The target is a phage tail assembly chaperone from Pseudomonadota, or possibly one domain of it. Its binding site is a largely nonpolar surface formed by helices and a loop, with some charged side chains along it.

Target sequence: MTNVTITPSEQIIKAATKELVVDDALGRKITLRKPSPLANLDFAKAAGGSELNMLYLAEVAHLKFVCAIDGEPVPTPASEAQLRALYQRLGEEGNEAAQRGVAASFINVATSESELKNS

Starting minibinder, 92 residues: GPPDEARILRQFEAVAYAVMAARFAREILQRYFREHGTGDPLARRAFGAVESFLDDARAFMERNSPDGLDELLEQYERMFAAFLEFLRALAQ

Backbone model:
């Protein structure tokens, strides 16, 4: 018996996909992962087109990383209506937590790995 | 056309990600200041770079144009380098 091991579910998550769970201020568990190529395509359609607004994008860019809320799967938004619905569902607390998680795990981790590989 | 729109989206997403990273770095530095005070010059330099980048990024986003994107991202790189220098000094 080992009391110092990573739990089996943590090992499965690390081995299969890199997922991060963050807590928001309302106590919800928001699961984040690197978007697949399809998720990137769906988000591009949802965030859309010739009317692209950078302030709007800065508010929603994290949404393509969201894959579950309290364990319930969340599909990547593929339309503006779906994007707005997820944004509203997360609310101030959920969006803030998700943005923090994306920054902590998917932007800074990539930089750290590059630095390690160069040394 | 659609390829141009996808390229512009990726360019704007880079700014969105840089802003998220800078806000995270600001939170780390603010916590550091609460715990250790504002005396460390590397922390002060990193915080100034983060605040300057966030101000310039907001102005850039309000213009809603790719003009100046390369300069903003170069500023982000300098800001992040200053932040990493601070983090490395802490690890020693």
């Amino acid at each position: 018996m080992t009391n110092v091991t990573i739990t089996p579910s943590e090992q499965i998550i690390k081995a299969a996909t890199k997922e991060l769970v963050v807590d928001d201020a309302l106590g919800r568990k928001i699961t984040l992962r690197k978007p697949s190529p399809l998720a990137n395509l769906d988000f591009a359609k949802a965030a859309g087109g010739s009317e692209l607004n950078m302030l709007y994008l800065a508010e929603v860019a994290h949404l393509k990383f969201v894959c579950a809320i309290d364990g319930e799967p969340v599909p990547t938004p593929a339309s503006e209506a779906q994007l707005r619905a997820l944004y509203q569902r997360l609310g101030e607390e959920g969006n803030e937590a998700a943005q923090r998680g994306v920054a902590a795990s998917f932007i800074n981790v990539a930089t750290s790995e590059s630095e390690l590989k160069n040394s | 056309g659609p390829p141009d729109e996808a390229r512009i989206l990726r360019q704007f997403e880079a700014v969105a990600y840089a802003v998220m990273a800078a806000r995270f770095a600001r939170e780390i530095l603010q916590r550091y200041f609460r715990e250790h005070g504002t005396g460390d010059p590397l922390a002060r330099r990193a915080f100034g770079a983060v605040e300057s980048f966030l101000d310039d990024a907001r102005a850039f986003m309000e213009r809603n144009s790719p003009d100046g994107l390369d300069e903003l991202l170069e500023q982000y790189e300098r800001m992040f380098a200053a932040f990493l220098e601070f983090l490395r000094a802490l690890a020693q």

The binder's first helix runs from target Leu52 and Met54, past Lys64, to Arg100 and Ile107, while its other two helices add support. None of these binders has been made or assayed, so all structures and outcomes are computed. Each candidate alters the parent sequence, meaning the best binder so far.

What does Leu9Phe, early in the first helix, do? It is predicted to strengthen binding and is carried forward. Leucine touches target Ala44, Leu52 and Leu57, and phenylalanine also reaches Phe43 and Ala47, probably filling this nonpolar pocket more completely.

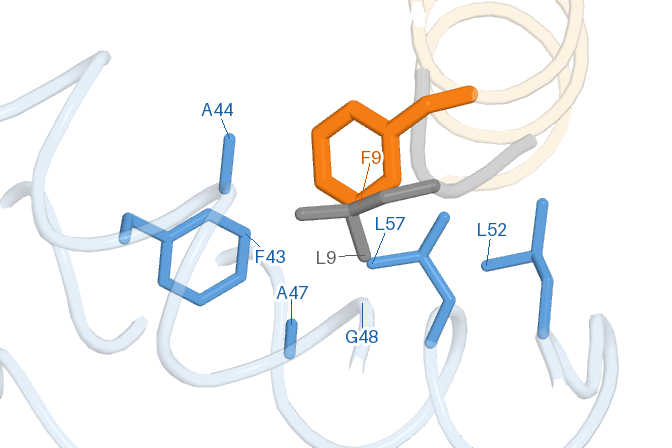
Leu9Phe is shown among target Phe43, Ala44, Ala47, Leu52 and Leu57, with the old side chain gray, the new one orange and the target's residues blue. The close-ups each come from a single predicted structure, whose polar contacts are dashed; some don't hold up in repeat predictions, and the text doesn't count them.

Does Leu69Val, in the third helix, matter? It comes out ahead in the prediction and joins the parent sequence. Neither side chain steadily touches the target, but the binder shifts: its Phe9 reaches target Gly48, and its Tyr17 hydrogen-bonds to the backbone of target Ala61. The benefit is presumably indirect.

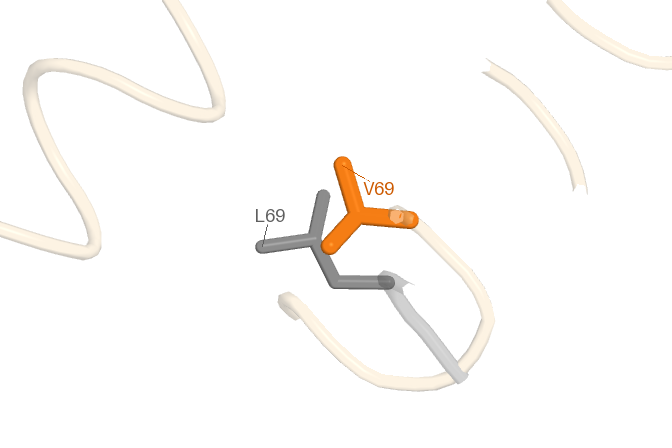
Leu69Val is shown with no target residue close enough to draw.

How does Phe12Leu/Asn64His fare? It is predicted to weaken binding greatly. Leucine keeps the ring's partners, target Leu52 and Met54. In the binder's loop, histidine rests against target Leu55 and loses asparagine's hydrogen bonds to the Leu52 and Met54 backbone, and the binder shifts. Those bonds may anchor it, though either change could be responsible.

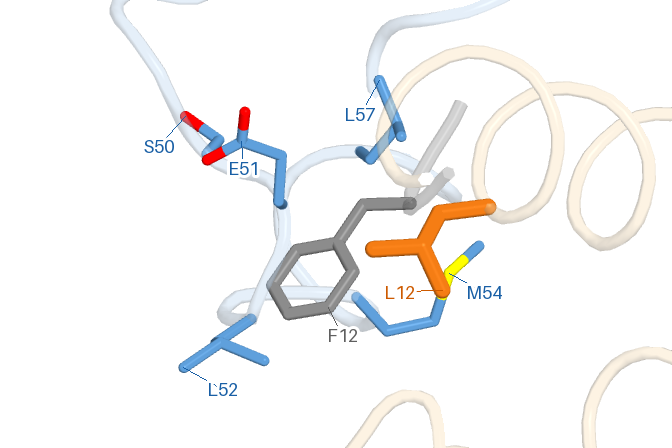
Phe12Leu is shown beside target Leu52, Met54 and Leu57.

What about Glu5Arg/Ala21Val, both in the first helix? The pair is predicted to improve binding and is kept. Glutamate has no steady contact, whereas arginine hydrogen-bonds to the backbone of target Gly49 and Ser50 and lies against Leu52. Alanine only grazes target Ala103 and Ile107, while the bulkier valine nestles against both and Phe106. Either change, or both, could supply the gain.

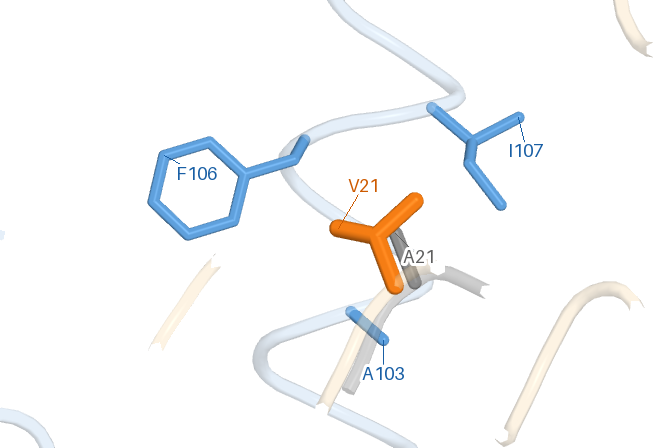
Ala21Val is shown with target Ala103, Phe106 and Ile107.

What happens when Glu13Gln removes a charge from the first helix? The change is computed to be unfavorable. A salt bridge to target Lys64 becomes a hydrogen bond, and binder Tyr17 rearranges its contacts. Glutamine seems to give up charge attraction without offering nonpolar packing in return.

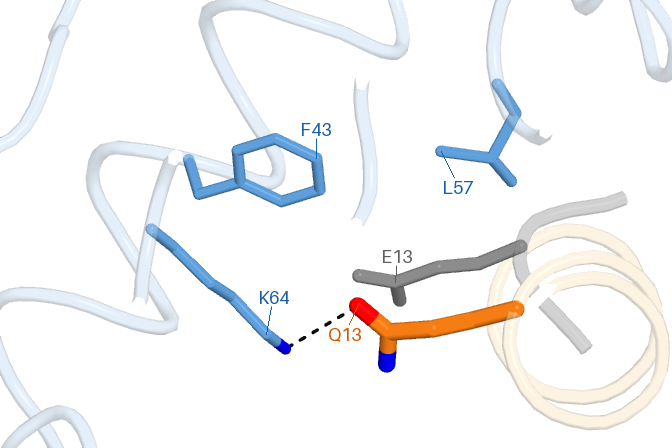
Glu13Gln is shown near target Phe43, Leu57 and Lys64.

Where does Phe12Met/Tyr17Trp land? It comes out far behind in the prediction. Methionine still meets target Leu52 and Met54. Tryptophan keeps target Phe65 and Phe106 but loses tyrosine's hydrogen bond to Ala61 and its packing against Ala61, Lys64 and Val102. The larger ring may fit poorly, although this candidate cannot separate the two changes.

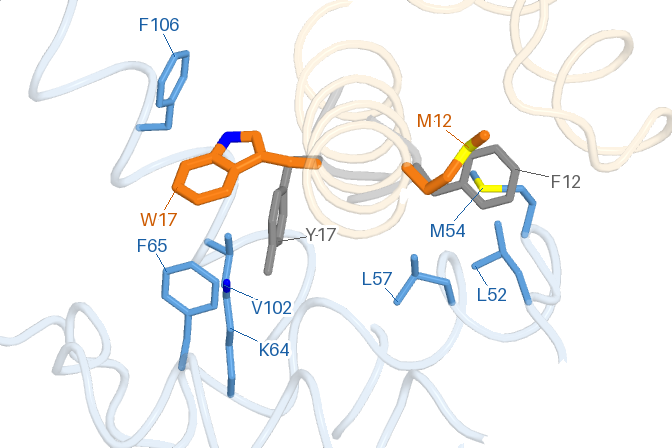
Phe12Met/Tyr17Trp is shown with target Leu52, Met54, Lys64, Phe65, Val102 and Phe106.

How does Glu13Met compare with the parent sequence? Predicted binding is about the same, so glutamate stays. The salt bridge to target Lys64 disappears, but methionine lies against target Phe43, Leu57 and Ala61 as the binder shifts. Nonpolar packing apparently makes up for the missing charge.

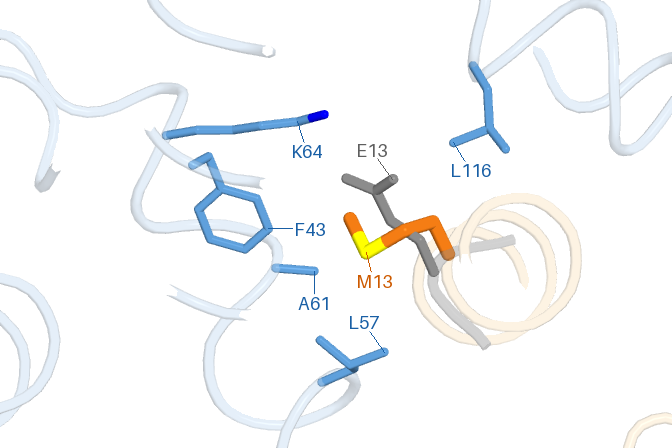
Glu13Met is shown among target Phe43, Leu57, Ala61 and Lys64.

What follows from Met20Gln, midway along the first helix? It is predicted to impair binding. Methionine spans target Ala61, His62, Gln99 and Val102, while glutamine keeps only Gln99. A polar amide is probably ill suited to this partly nonpolar spot.

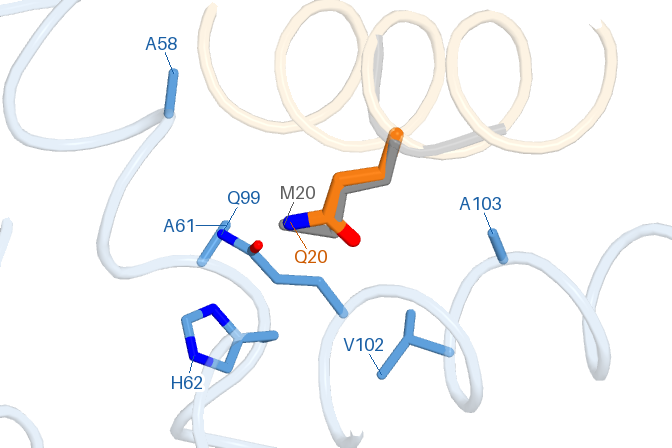
Met20Gln is shown with target Ala61, His62, Gln99 and Val102.

Does the larger ring of Phe12Trp make a difference? It comes out level in the prediction and is not adopted. Tryptophan adds target Asn53 to Leu52 and Met54, but binder Phe9 loses touch with target Leu52, perhaps offsetting the addition.

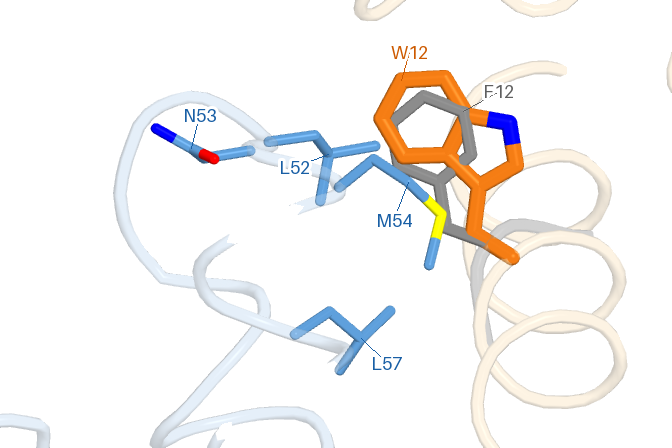
Phe12Trp is shown beside target Leu52, Asn53 and Met54.

And Phe12Tyr/Arg88Met? The pair is computed to be neutral, leaving the parent sequence in place. Tyrosine likewise adds target Asn53. In the third helix, arginine's hydrogen bond to target Ser114 gives way to glancing methionine contacts. Both changes seem tolerated, unless their effects cancel.

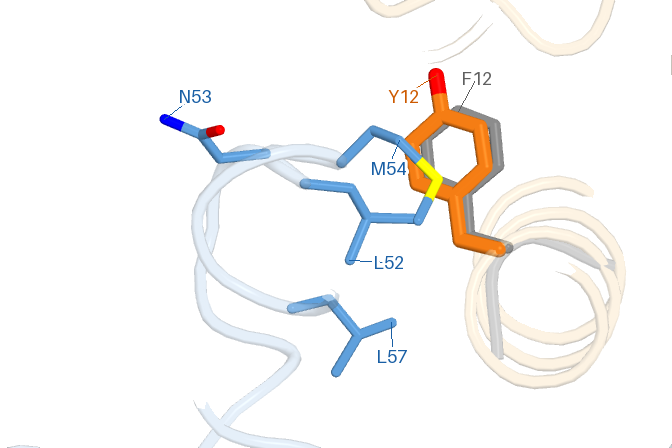
Phe12Tyr is shown next to target Leu52, Asn53 and Met54.

What does Phe60Trp do in the second helix? Predicted binding hardly moves, and phenylalanine stays. Either ring leans on target Met54, so the extra bulk finds no new partner.

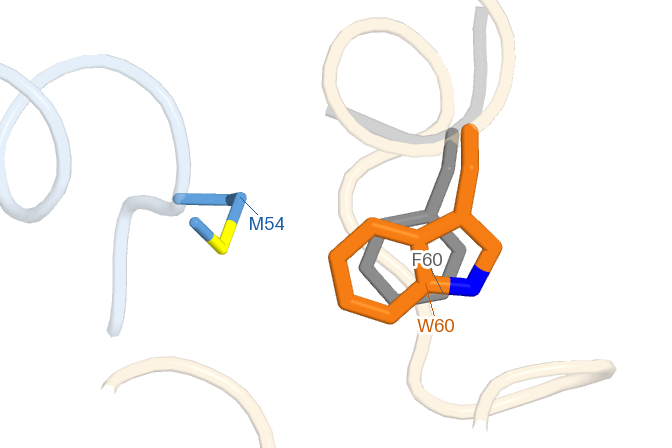
Phe60Trp is shown with target Met54.

What if Glu13Asp shortens the acidic side chain? This is predicted to weaken binding. The salt bridge to target Lys64 survives, while binder Phe24 loses target Arg100 and binder Arg88 loses its bond to target Ser114. A shorter reach may strain the fit, but the local contacts do not explain the result.

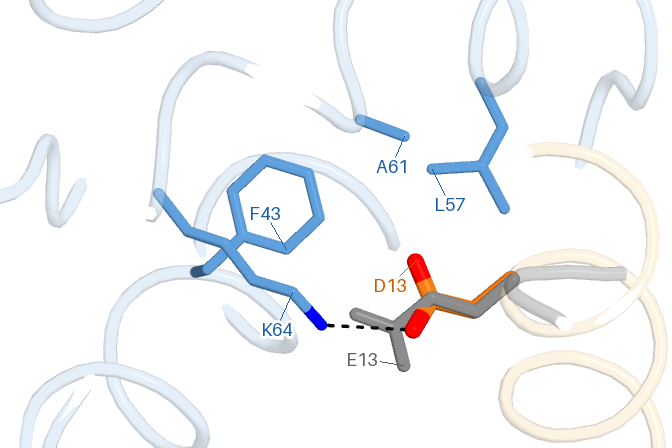
Glu13Asp is shown near target Phe43, Leu57, Ala61 and Lys64.

How does Met20Leu turn out? It roughly ties in the prediction, so methionine remains. Like glutamine, leucine retains only target Gln99, though binder Tyr76 now hydrogen-bonds to target Asn108. The comparison suggests that nonpolar character matters more here than methionine's exact contacts.

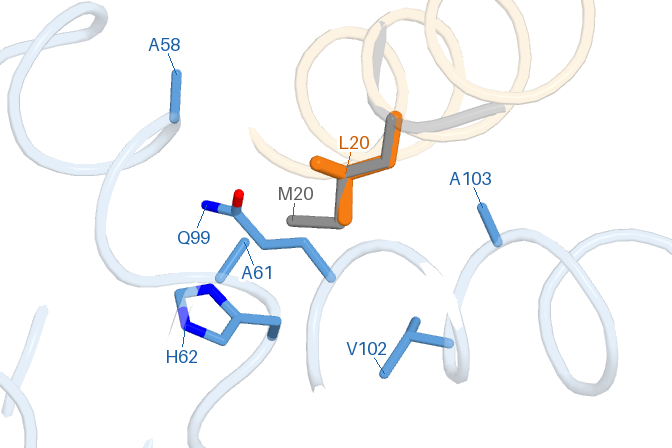
Met20Leu is shown among target Ala61, His62, Gln99 and Val102.

What is the effect of Leu84Ser, in the third helix? It is computed to be about neutral and is not carried forward. Serine gives up leucine's contact with target Ala110, and binder Phe83 and Arg88 also lose contacts. This edge of the interface appears to contribute little.

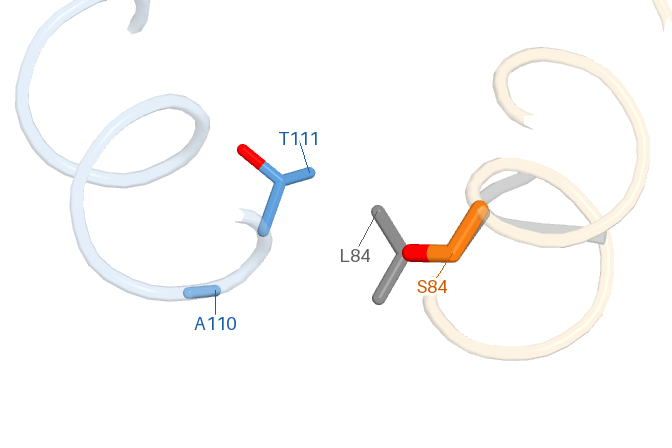
Leu84Ser is shown beside target Ala110 and Thr111.

Where does Phe9Val fall? It comes out behind in the prediction. Of the target pocket formed by Phe43, Ala44, Ala47, Gly48, Leu52 and Leu57, valine reaches only Leu52. Being nonpolar is apparently not enough without the size to fill the space.

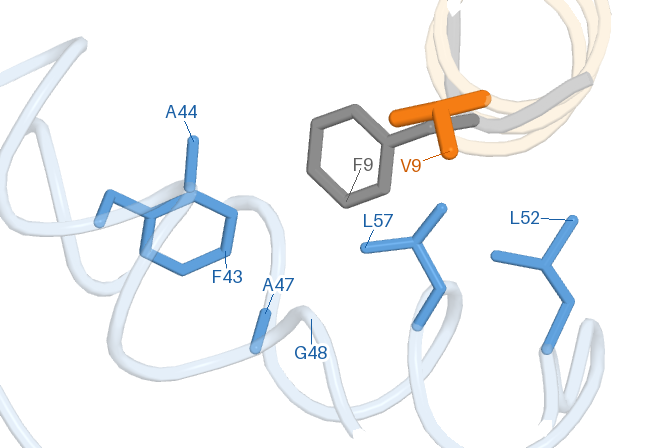
Phe9Val is shown with target Phe43, Ala44, Ala47, Gly48, Leu52 and Leu57.

What comes of Phe9Gln/Phe12Leu? The combination is computed to be unfavorable. Glutamine merely brushes target Leu57, while leucine keeps target Leu52 and Met54. Binder Arg5 and Ile8 also lose target Leu52. The vacated pocket is a likely cause, though Phe12Leu may contribute.

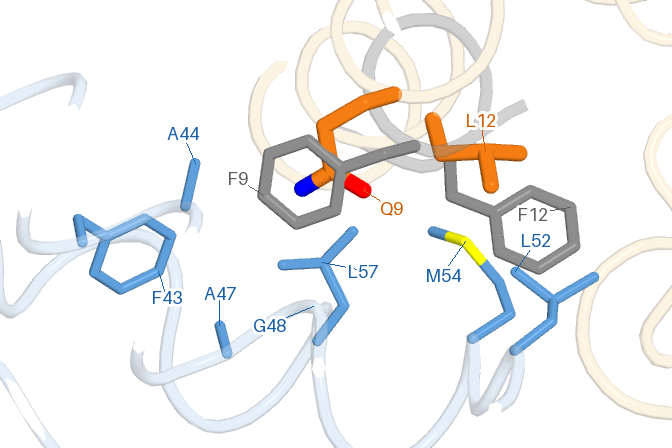
Phe9Gln/Phe12Leu is shown among target Phe43, Ala44, Leu52, Met54 and Leu57.

How about Arg5His/Phe9Thr? This candidate is predicted to impair binding. Histidine stays against target Leu52 but lacks arginine's hydrogen bonds to the target loop, and threonine only skims target Leu52 and Leu57. Both side chains may be too short, and their shares of the loss cannot be separated.

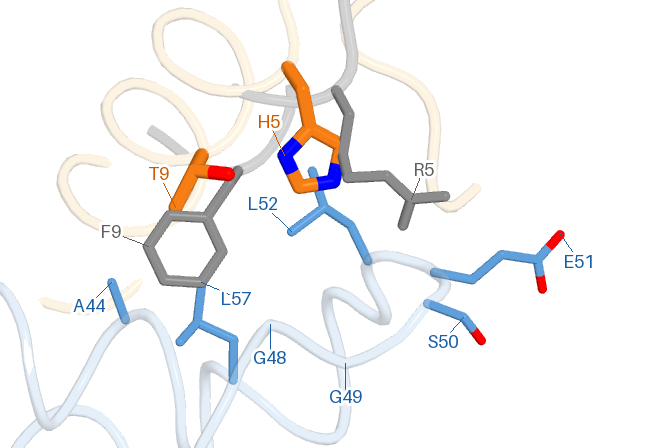
Arg5His/Phe9Thr is shown with target Ala44, Gly49, Ser50, Leu52 and Leu57.

The best design overall carries Glu5Arg/Leu9Phe/Ala21Val/Leu69Val. It comes out far ahead of the start in the prediction, with a confidently modelled interface.

Its sequence: GPPDRARIFRQFEAVAYAVMVARFAREILQRYFREHGTGDPLARRAFGAVESFLDDARAFMERNSPDGVDELLEQYERMFAAFLEFLRALAQ

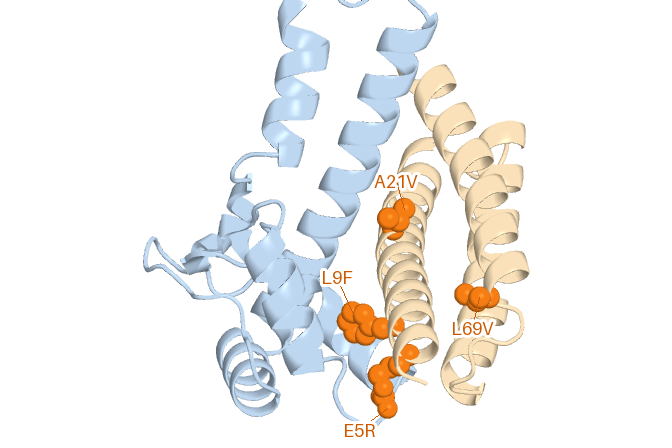
The whole final complex is shown with the target pale blue, the binder pale orange and the side chains that differ from the start as orange spheres.

The predictions favor a binder whose first helix carries most of the interface. They prefer a large nonpolar side chain at binder position 9, with phenylalanine the best of those tried. Position 12 accepts any of the aromatic residues phenylalanine, tyrosine and tryptophan, and position 20 takes methionine or leucine. Position 13 suits either glutamate, paired with target Lys64, or methionine, packed nearby. Binder Arg5 and Val21 are favored as a pair, and Val69 is favored without touching the target. The backbone hydrogen bonds made by binder Tyr17 and Asn64 look worth preserving, although each residue is only ever replaced alongside Phe12. Binder positions 60, 84 and 88 appear more forgiving.

The predictions argue against small or polar side chains at binder position 9, glutamine or aspartate at 13, and glutamine at 20. They weigh most heavily against removing the ring at 12 while also replacing Tyr17 or Asn64.